# Mutating a helical minibinder against a Pseudomonas integrase

A lone phenylalanine sat among the leucines and valines of the binding site on this Pseudomonas integrase, with charged residues along the same helices. The starting design, a 90-residue minibinder, laid two helices across that surface. All structures and binding outcomes described here were computed, not measured.

Target sequence: MATSDPLLKKTFRDDLKELVQLVRMDEKYAALVVDGFLPIDKSSSLYSFQRKVRIEELSKKYGIPLDGDTV

Starting binder: QPEEEEESAGEVVAIIALILRMMNRLYKIAKAIAAAIAKIMKEMEKENDDDDDTEEAEEVIAELMALLQELLEMFARGKARLKRAKKKLQ

Modelled complex:
């Protein structure tokens, strides 16, 4: 991933903005679960799953290792 | 030795796992954005005051710094929620 222009491209800027927005929605969901407004259920929201898939796509595109075991 | 189960202990453990997974994700994205900012700033040092690329680079850095701050705020909220959730297990 040695490209000279990705950091200034509109695509990079838009993709990072989307990634942060998706993670913000993820944090809002987690807050609702923690505060008792939503059940913690892995199959309770298709929207949450779609968000996870998109986050992984974007992070892979830019080499951000979000999946796997972290020590 | 059996212990009386605290209120929703299993639920609390699952909530802690959710928070930790989210925080780890936030940290990794923040780290990547910080690295991108540093790289752009180094490129700007090489190219003095010559074209629109300098103005665009400054705009991108400002955007990335705003995103980084947002991620750090989310991380801080996660840390506070994690602390509260851990108290429920004690």
């Amino acid at each position: 991933m040695a490209t000279s222009d990705p950091l200034l491209k509109k695509t990079f800027r838009d993709d990072l903005k989307e990634l942060v927005q998706l993670v913000r929605m993820d944090e809002k969901y987690a807050a609702l679960v923690v505060d008792g407004f939503l059940p913690i259920d892995k199959s309770s929201s298709l929207y949450s799953f779609q968000r996870k898939v998109r986050i992984e796509e974007l992070s892979k595109k830019y080499g951000i290792p979000l999946d796997g075991d972290t020590v | 030795q059996p212990e009386e189960e605290e209120e929703s202990a299993g639920e609390v453990v699952a909530i802690i796992a959710l928070i930790l997974r989210m925080m780890n994700r936030l940290y990794k994205i923040a780290k990547a954005i910080a690295a991108a900012i540093a790289k752009i700033m180094k490129e700007m040092e090489k190219e003095n005051d010559d074209d629109d690329d300098t103005e665009e680079a400054e705009e991108v850095i400002a955007e990335l710094m705003a995103l980084l701050q947002e991620l750090l705020e989310m991380f801080a909220r996660g840390k506070a929620r994690l602390k509260r959730a851990k108290k429920k297990l004690q």

Every mutation was in the binder, and each variant was compared with the parent sequence, the best design up to that point.

## The charged edges of the site

The first variant was V60T+E63D+E70Q. On binder helix 2, V60 had rested against target L8 and R13, E63 had formed salt bridges with target R13 and K17, and E70 with target R24. It came out ahead in the prediction and became the parent sequence. T60 still touched R13, the shorter D63 kept its salt bridges, and Q70 traded its ion pair for contact with target V20. Which change helped was unclear.

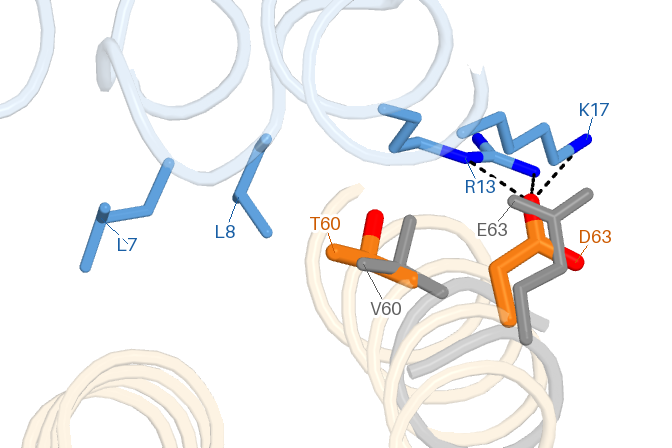
E63D and V60T near target L8, R13 and K17, with old side chains gray, new ones orange and target residues blue. Throughout, dashed lines are the polar contacts of just the one model drawn; the description keeps to bonds found in a majority of the models.

In I15W+E56Q+T60Q+L67E, I15 had touched target V34, E56 and T60 had met target R13, and L67 had covered target L16, K17 and V20. The prediction put this variant behind. W15 and Q60 kept their partners, but Q56 lost its salt bridge and E67 no longer reached V20. A carboxylate was probably a poor cover for that largely nonpolar patch.

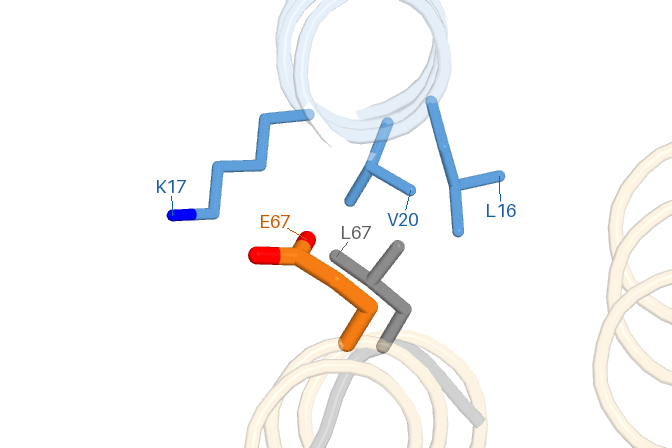
L67E beside target L16, K17 and V20.

R21K+R25K+K39E altered helix 1, where R21 had no steady partner, R25 had paired with target D26 while touching V23 and L66, and K39 had leaned on target L7. It came out level in the prediction, and the parent sequence stayed. K21 remained free, E39 left L7, and K25 held D26 and L66, suggesting that either positive side chain could serve there.

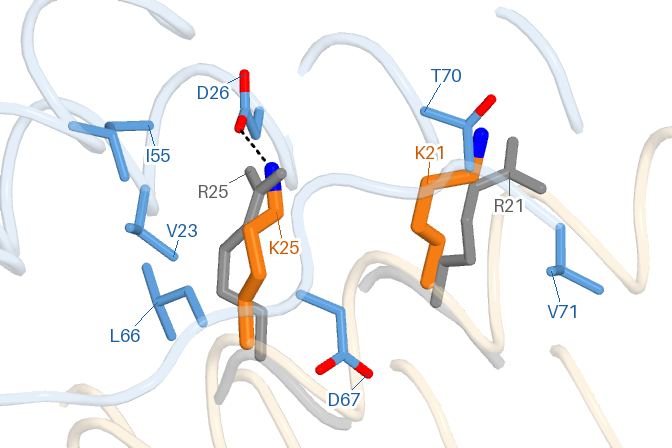
R25K and R21K, with target V23, D26 and L66.

R25Y+E56V+T60L+L67F replaced the binder's salt-bridge partners for target D26 and R13, along with the threonine on R13 and the leucine over L16, K17 and V20. This combination fell behind in the prediction. Y25 turned to target I55, L66 and E56, V56 met target K9, L60 only grazed R13, and F67 kept the leucine's contacts. The added nonpolar surface apparently did not repay the lost ion pairs.

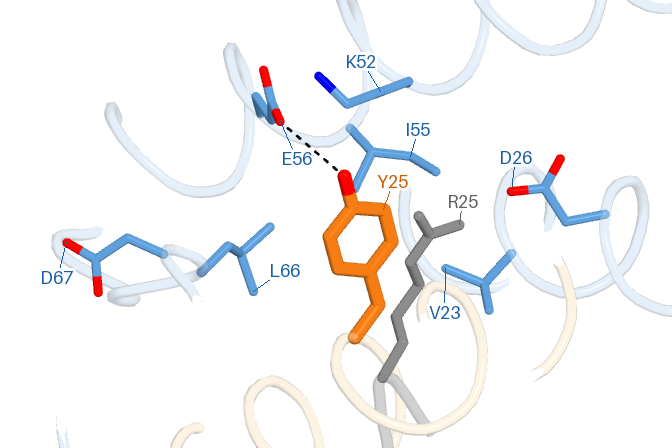
R25Y among target D26, I55, E56 and L66.

## Helix 2 and its neighbors

E7A+L64F+L67Y+M74W changed E7, a loop residue that had brushed target V34, and three helix positions: L64 on target F12, L67 on L16, K17 and V20, and M74 on V23, R24 and E27. It came out far behind in the prediction, and the binder shifted on the target. A7 touched nothing, F64 spread to R13 and L16, Y67 kept only K17, and W74 retained the methionine's partners. The rings together may have been too bulky for the original seating.

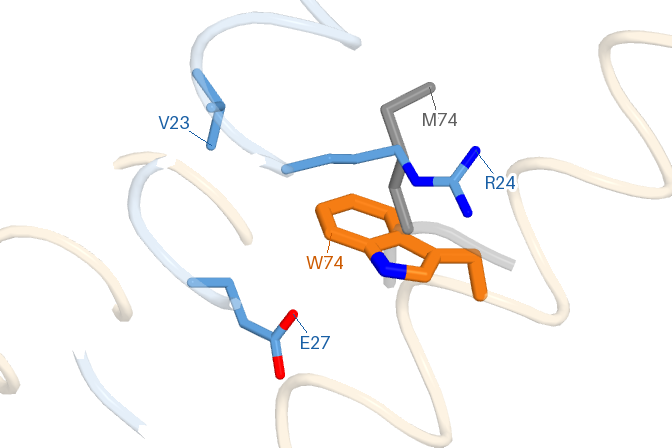
M74W by target V23, R24 and E27, with the old binder laid onto the new pose.

Before D53S+E56Q+L64R, D53 had touched target A2 and hydrogen-bonded to the T3 backbone, E56 had paired with target R13, and L64 had lain against target F12. The variant finished behind in the prediction. S53 and Q56 made no lasting contact. R64 reached F12 and L16 but brought its positive charge close to R13, a likely source of repulsion.

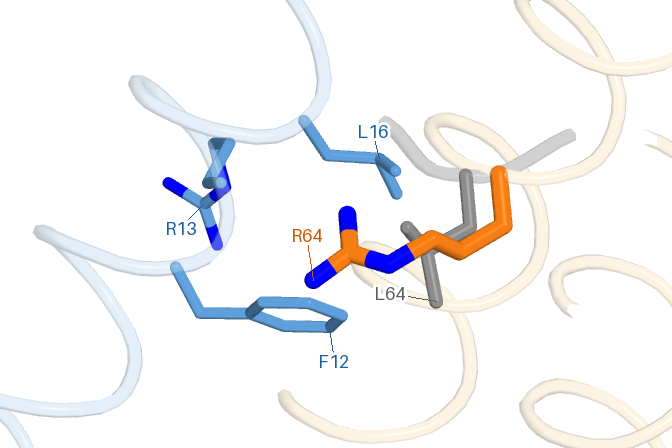
L64R near target F12, R13 and L16.

T60F+Q70M+M74Q replaced residues that had touched, in turn, target R13, target V20, and target V23, R24 and E27. In the prediction it landed far behind. F60 added contact with target F12, but M70 only skimmed V20 and R24, and Q74 kept just R24. Losing the methionine's nonpolar cover of V23 plausibly contributed, as might crowding at position 60.

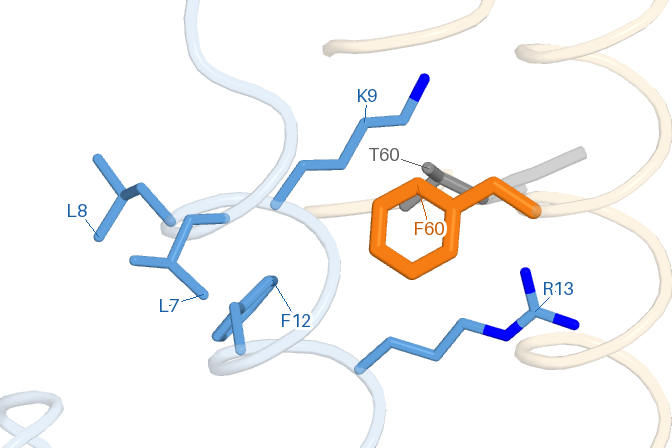
T60F beside target F12 and R13.

In I15E+L67Y+R81F, I15 had been on target V34, L67 on target L16, K17 and V20, and R81 on target A31 and V34, with a salt bridge to E27. The result was about level in the prediction and was not kept. E15 moved to target V33, and F81 lay across E27, A30 and A31. Y67 held the leucine's partners and hydrogen-bonded to the target R13 backbone, so a ring could evidently fit here in some settings.

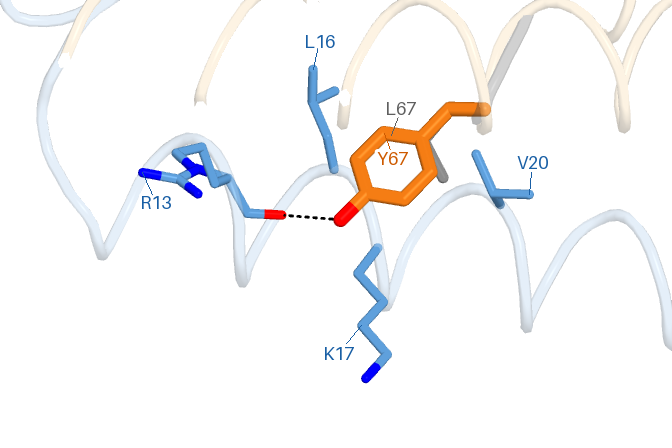
L67Y with target R13, L16, K17 and V20.

E7Y+E59Y+T60E changed glutamates that had only brushed target V34 and R13, plus the threonine resting on R13. It came out behind in the prediction. Y7 hydrogen-bonded to the target V33 backbone, and Y59 found no partner. E60 formed a salt bridge with R13 as binder E56 lost its own, while binder K39 and I40 left target L7. The new ion pair seemed merely to replace an old one.

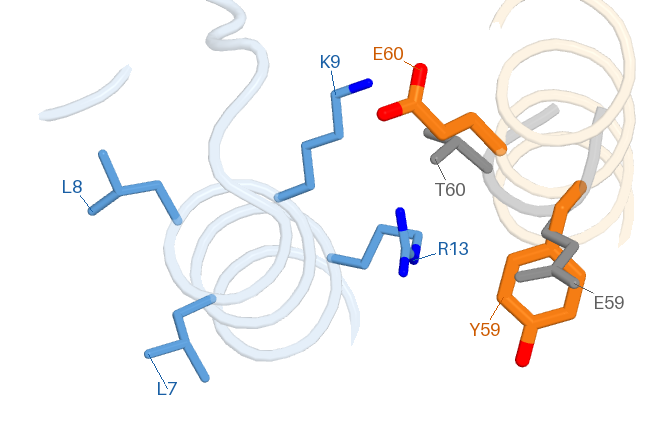
T60E and E59Y near target L7, L8 and R13.

## Contacts along both helices

R25K+L26I+D53A involved R25, which had met target V23, D26 and L66; L26, also on target V23; and D53, on target A2 and T3. The prediction placed it level with the parent sequence, which stood. K25 again kept the D26 salt bridge, I26 stayed on V23, and A53 barely reached the target. The conservative swaps apparently preserved what mattered.

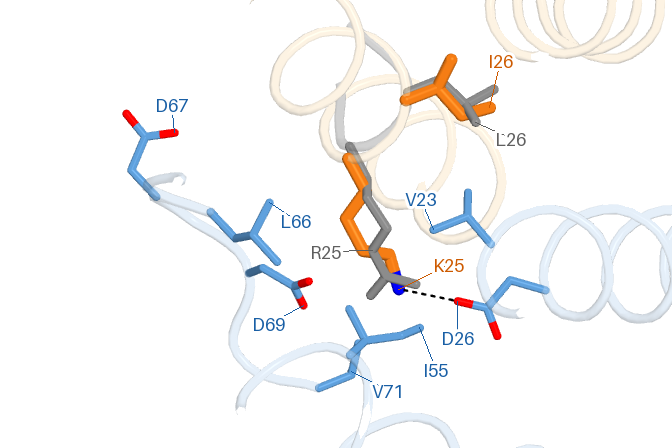
R25K and L26I by target V23, D26 and L66.

For E59R+D63G+R81K, E59 had grazed target R13, D63 had bridged target R13 and K17, and R81 had engaged target E27, A31 and V34. This variant came out roughly even in the prediction and was set aside. K81 retained the E27 salt bridge, whereas R59 and G63 had no steady contacts. The aspartate's ion pairs thus looked dispensable, unless gains elsewhere, such as binder A36 meeting target L7, offset them.

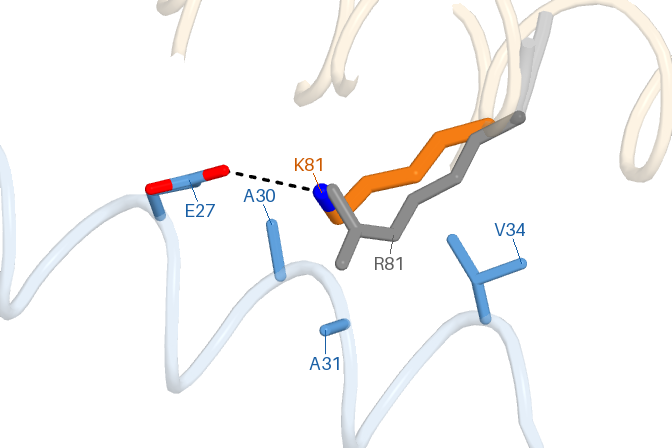
R81K alongside target E27, A30, A31 and V34.

E47K+D63Y+L67W changed a loop glutamate with no target partner, the aspartate between target R13 and K17, and the leucine on target L16, K17 and V20. It trailed far behind in the prediction. K47 stayed free, Y63 lay on R13 and hydrogen-bonded to its backbone, and W67 kept the leucine's contacts. Large rings one turn apart may have crowded the interface, though the contacts did not explain so large a drop.

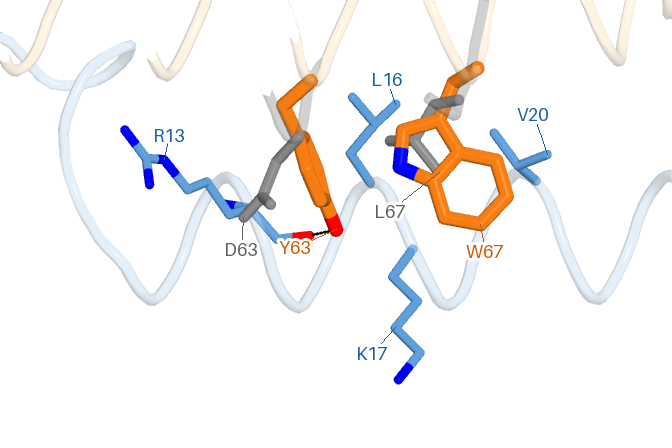
L67W and D63Y against target R13, L16, K17 and V20.

In A36Q+E56Q+M74I, A36 had scarcely reached target L7 and F12, E56 had paired with target R13, and M74 had spanned target V23, R24 and E27. The prediction left this variant behind. Q36 touched F12, Q56 moved to target P6 and K9, and I74 lost V23. Branched isoleucine perhaps lacked methionine's reach, and an amide may have suited F12 poorly.

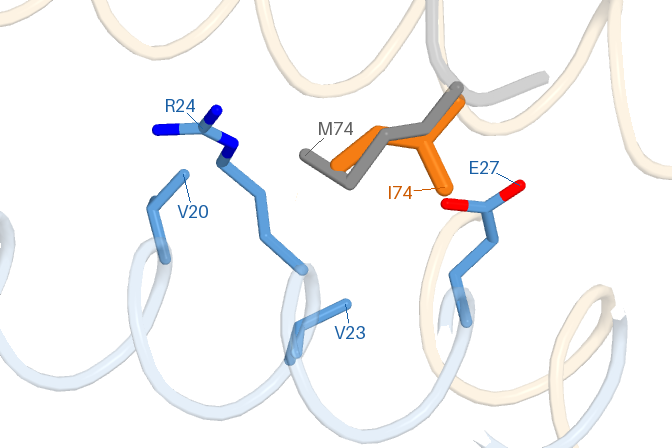
M74I near target V23, R24 and E27.

M22L+L67F+L71N altered M22, which had rested on target E27, and the leucines that had shared target V20, with L67 also covering L16 and K17. It came out far behind in the prediction. The binder could not be placed with confidence, so no new contacts could be read. F67 had been seated in an earlier variant, which cast some suspicion on the polar N71.

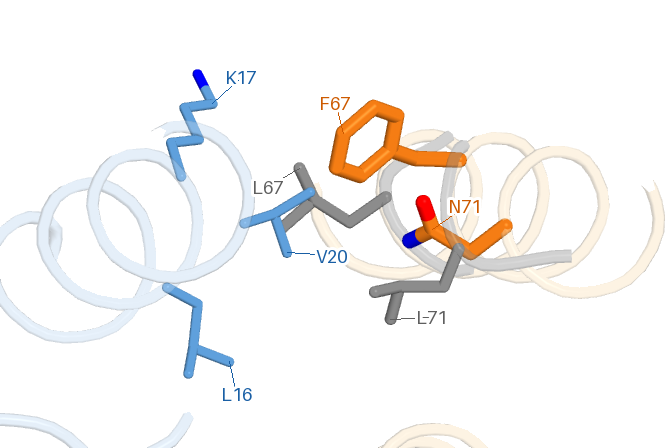
L67F and L71N by target L16, K17 and V20, with the variant laid onto the earlier design's pose.

Before L18P+L26A+R77Y, L18 had lain on target A30 and V33, L26 on target V23, and R77 had paired with target E27 while sitting near R24. This variant ended up behind in the prediction. P18 only grazed E27, A26 and Y77 lost touch with the target, and binder I15 and I19 came off target V34. Proline, which cannot donate a backbone hydrogen bond, probably disturbed helix 1.

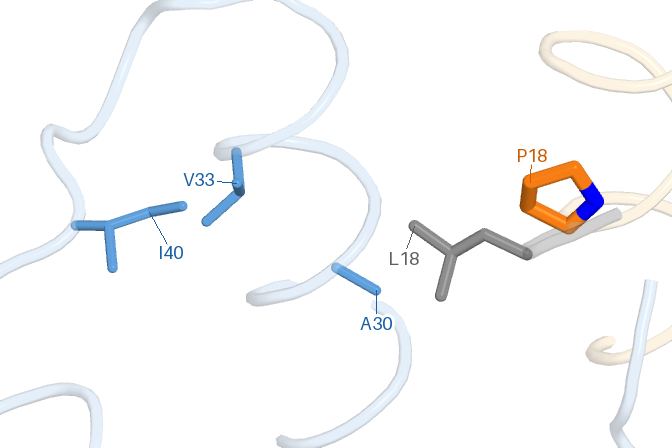
L18P near target A30, V33 and I40.

## Around the target's N-terminal end

I15H+D53K+E56T+G78T changed I15 on target V34, D53 on target A2 and T3, E56 on target R13, and G78, which had no steady partner. It came out ahead in the prediction and became the parent sequence. H15 touched both V33 and V34, K53 was free, T56 brushed target L8 and R13, and T78 brushed E27. Binder R81 switched its salt bridge from target E27 to D35. These small changes did not clearly explain the gain, but the E56 salt bridge was evidently not essential.

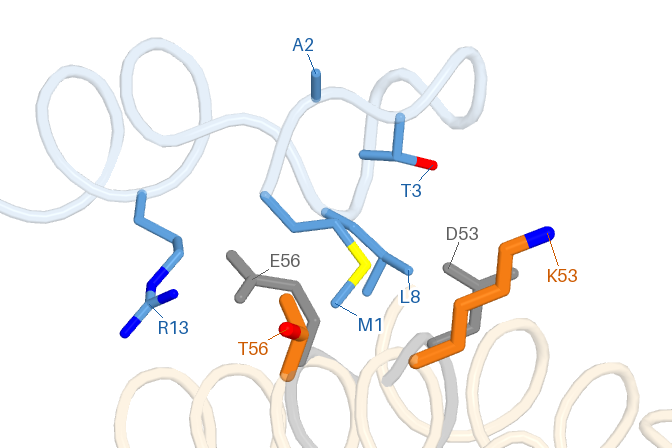
D53K and E56T near target A2, T3, L8 and R13.

In R21L+T56M+T60Y+R77K, R21 had been free, T56 had brushed target L8 and R13, T60 now rested on that same pair, and R77 had bridged to target E27. The prediction put it behind the new parent sequence. L21 and K77 only skimmed target D69 and E27, respectively, and M56 touched nothing. Y60 made extensive contact with target L7, L8, K9, F12 and R13, including backbone hydrogen bonds, but binder L64 lost F12. The ring may have displaced useful packing.

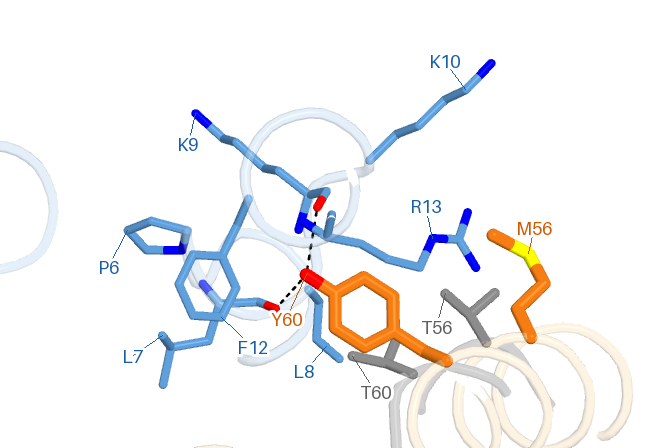
T60Y and T56M among target L7, L8, K9, F12 and R13.

I29V+A36W+M44L changed I29, which had touched target L19, V23 and L66; A36, barely in reach of target L7 and F12; and M44, which had no partner. The variant came out ahead in the prediction and was kept. V29 retained only L66 and L44 stayed free, while W36 nestled among target L7, F12, L16, Y62 and I64. Binder R21 and M22 also picked up the target's tail, from D69 to V71. Filling a nonpolar hollow with tryptophan was the likeliest reason, although that mutation was never tested alone.

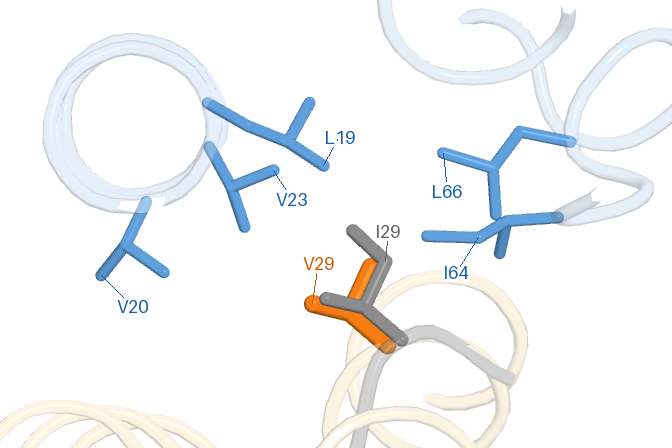
I29V near target L19, V23 and L66.

## The interface as a whole

That last variant was the best overall, far ahead of the starting design in the prediction and with a confidently modelled interface. It carried V60T+E63D+E70Q, I15H+D53K+E56T+G78T and I29V+A36W+M44L.

Final binder: QPEEEEESAGEVVAHIALILRMMNRLYKVAKAIAAWIAKIMKELEKENDDDDKTETAEETIADLMALLQQLLEMFARTKARLKRAKKKLQ

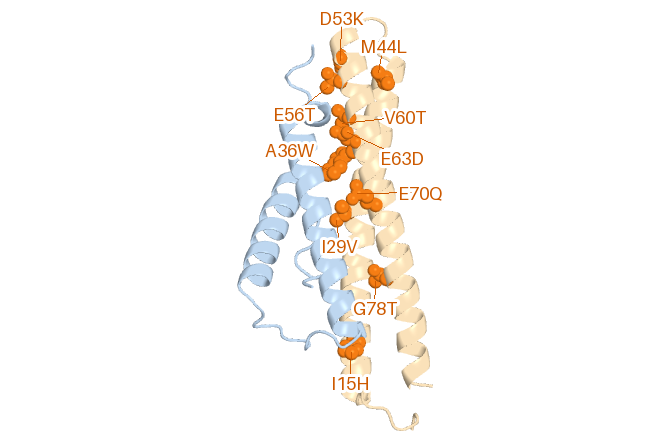
The final complex, with the target pale blue, the binder pale orange and side chains that differ from the start as orange spheres.

Since mutations always came in groups, the lessons for single positions were inferences. The predictions favored a nonpolar core: a large aromatic at binder position 36 for the hollow around target F12, leucines at 64, 67 and 71 along target F12, L16 and V20, and methionine at 74 across target V23, R24 and E27. Binder L18 and I19 covered target A30, V33 and V34.

At the edges, they favored a small threonine at binder position 60 and arginine or lysine at 25, facing target D26. Binder D63, R77 and R81 supplied further salt bridges, although 63 and 81 tolerated their loss. The predictions argued against larger residues at 60, charge at 64 or 67, several new rings together on helix 2, a polar residue at 71, any tested replacement of M74, and proline within helix 1.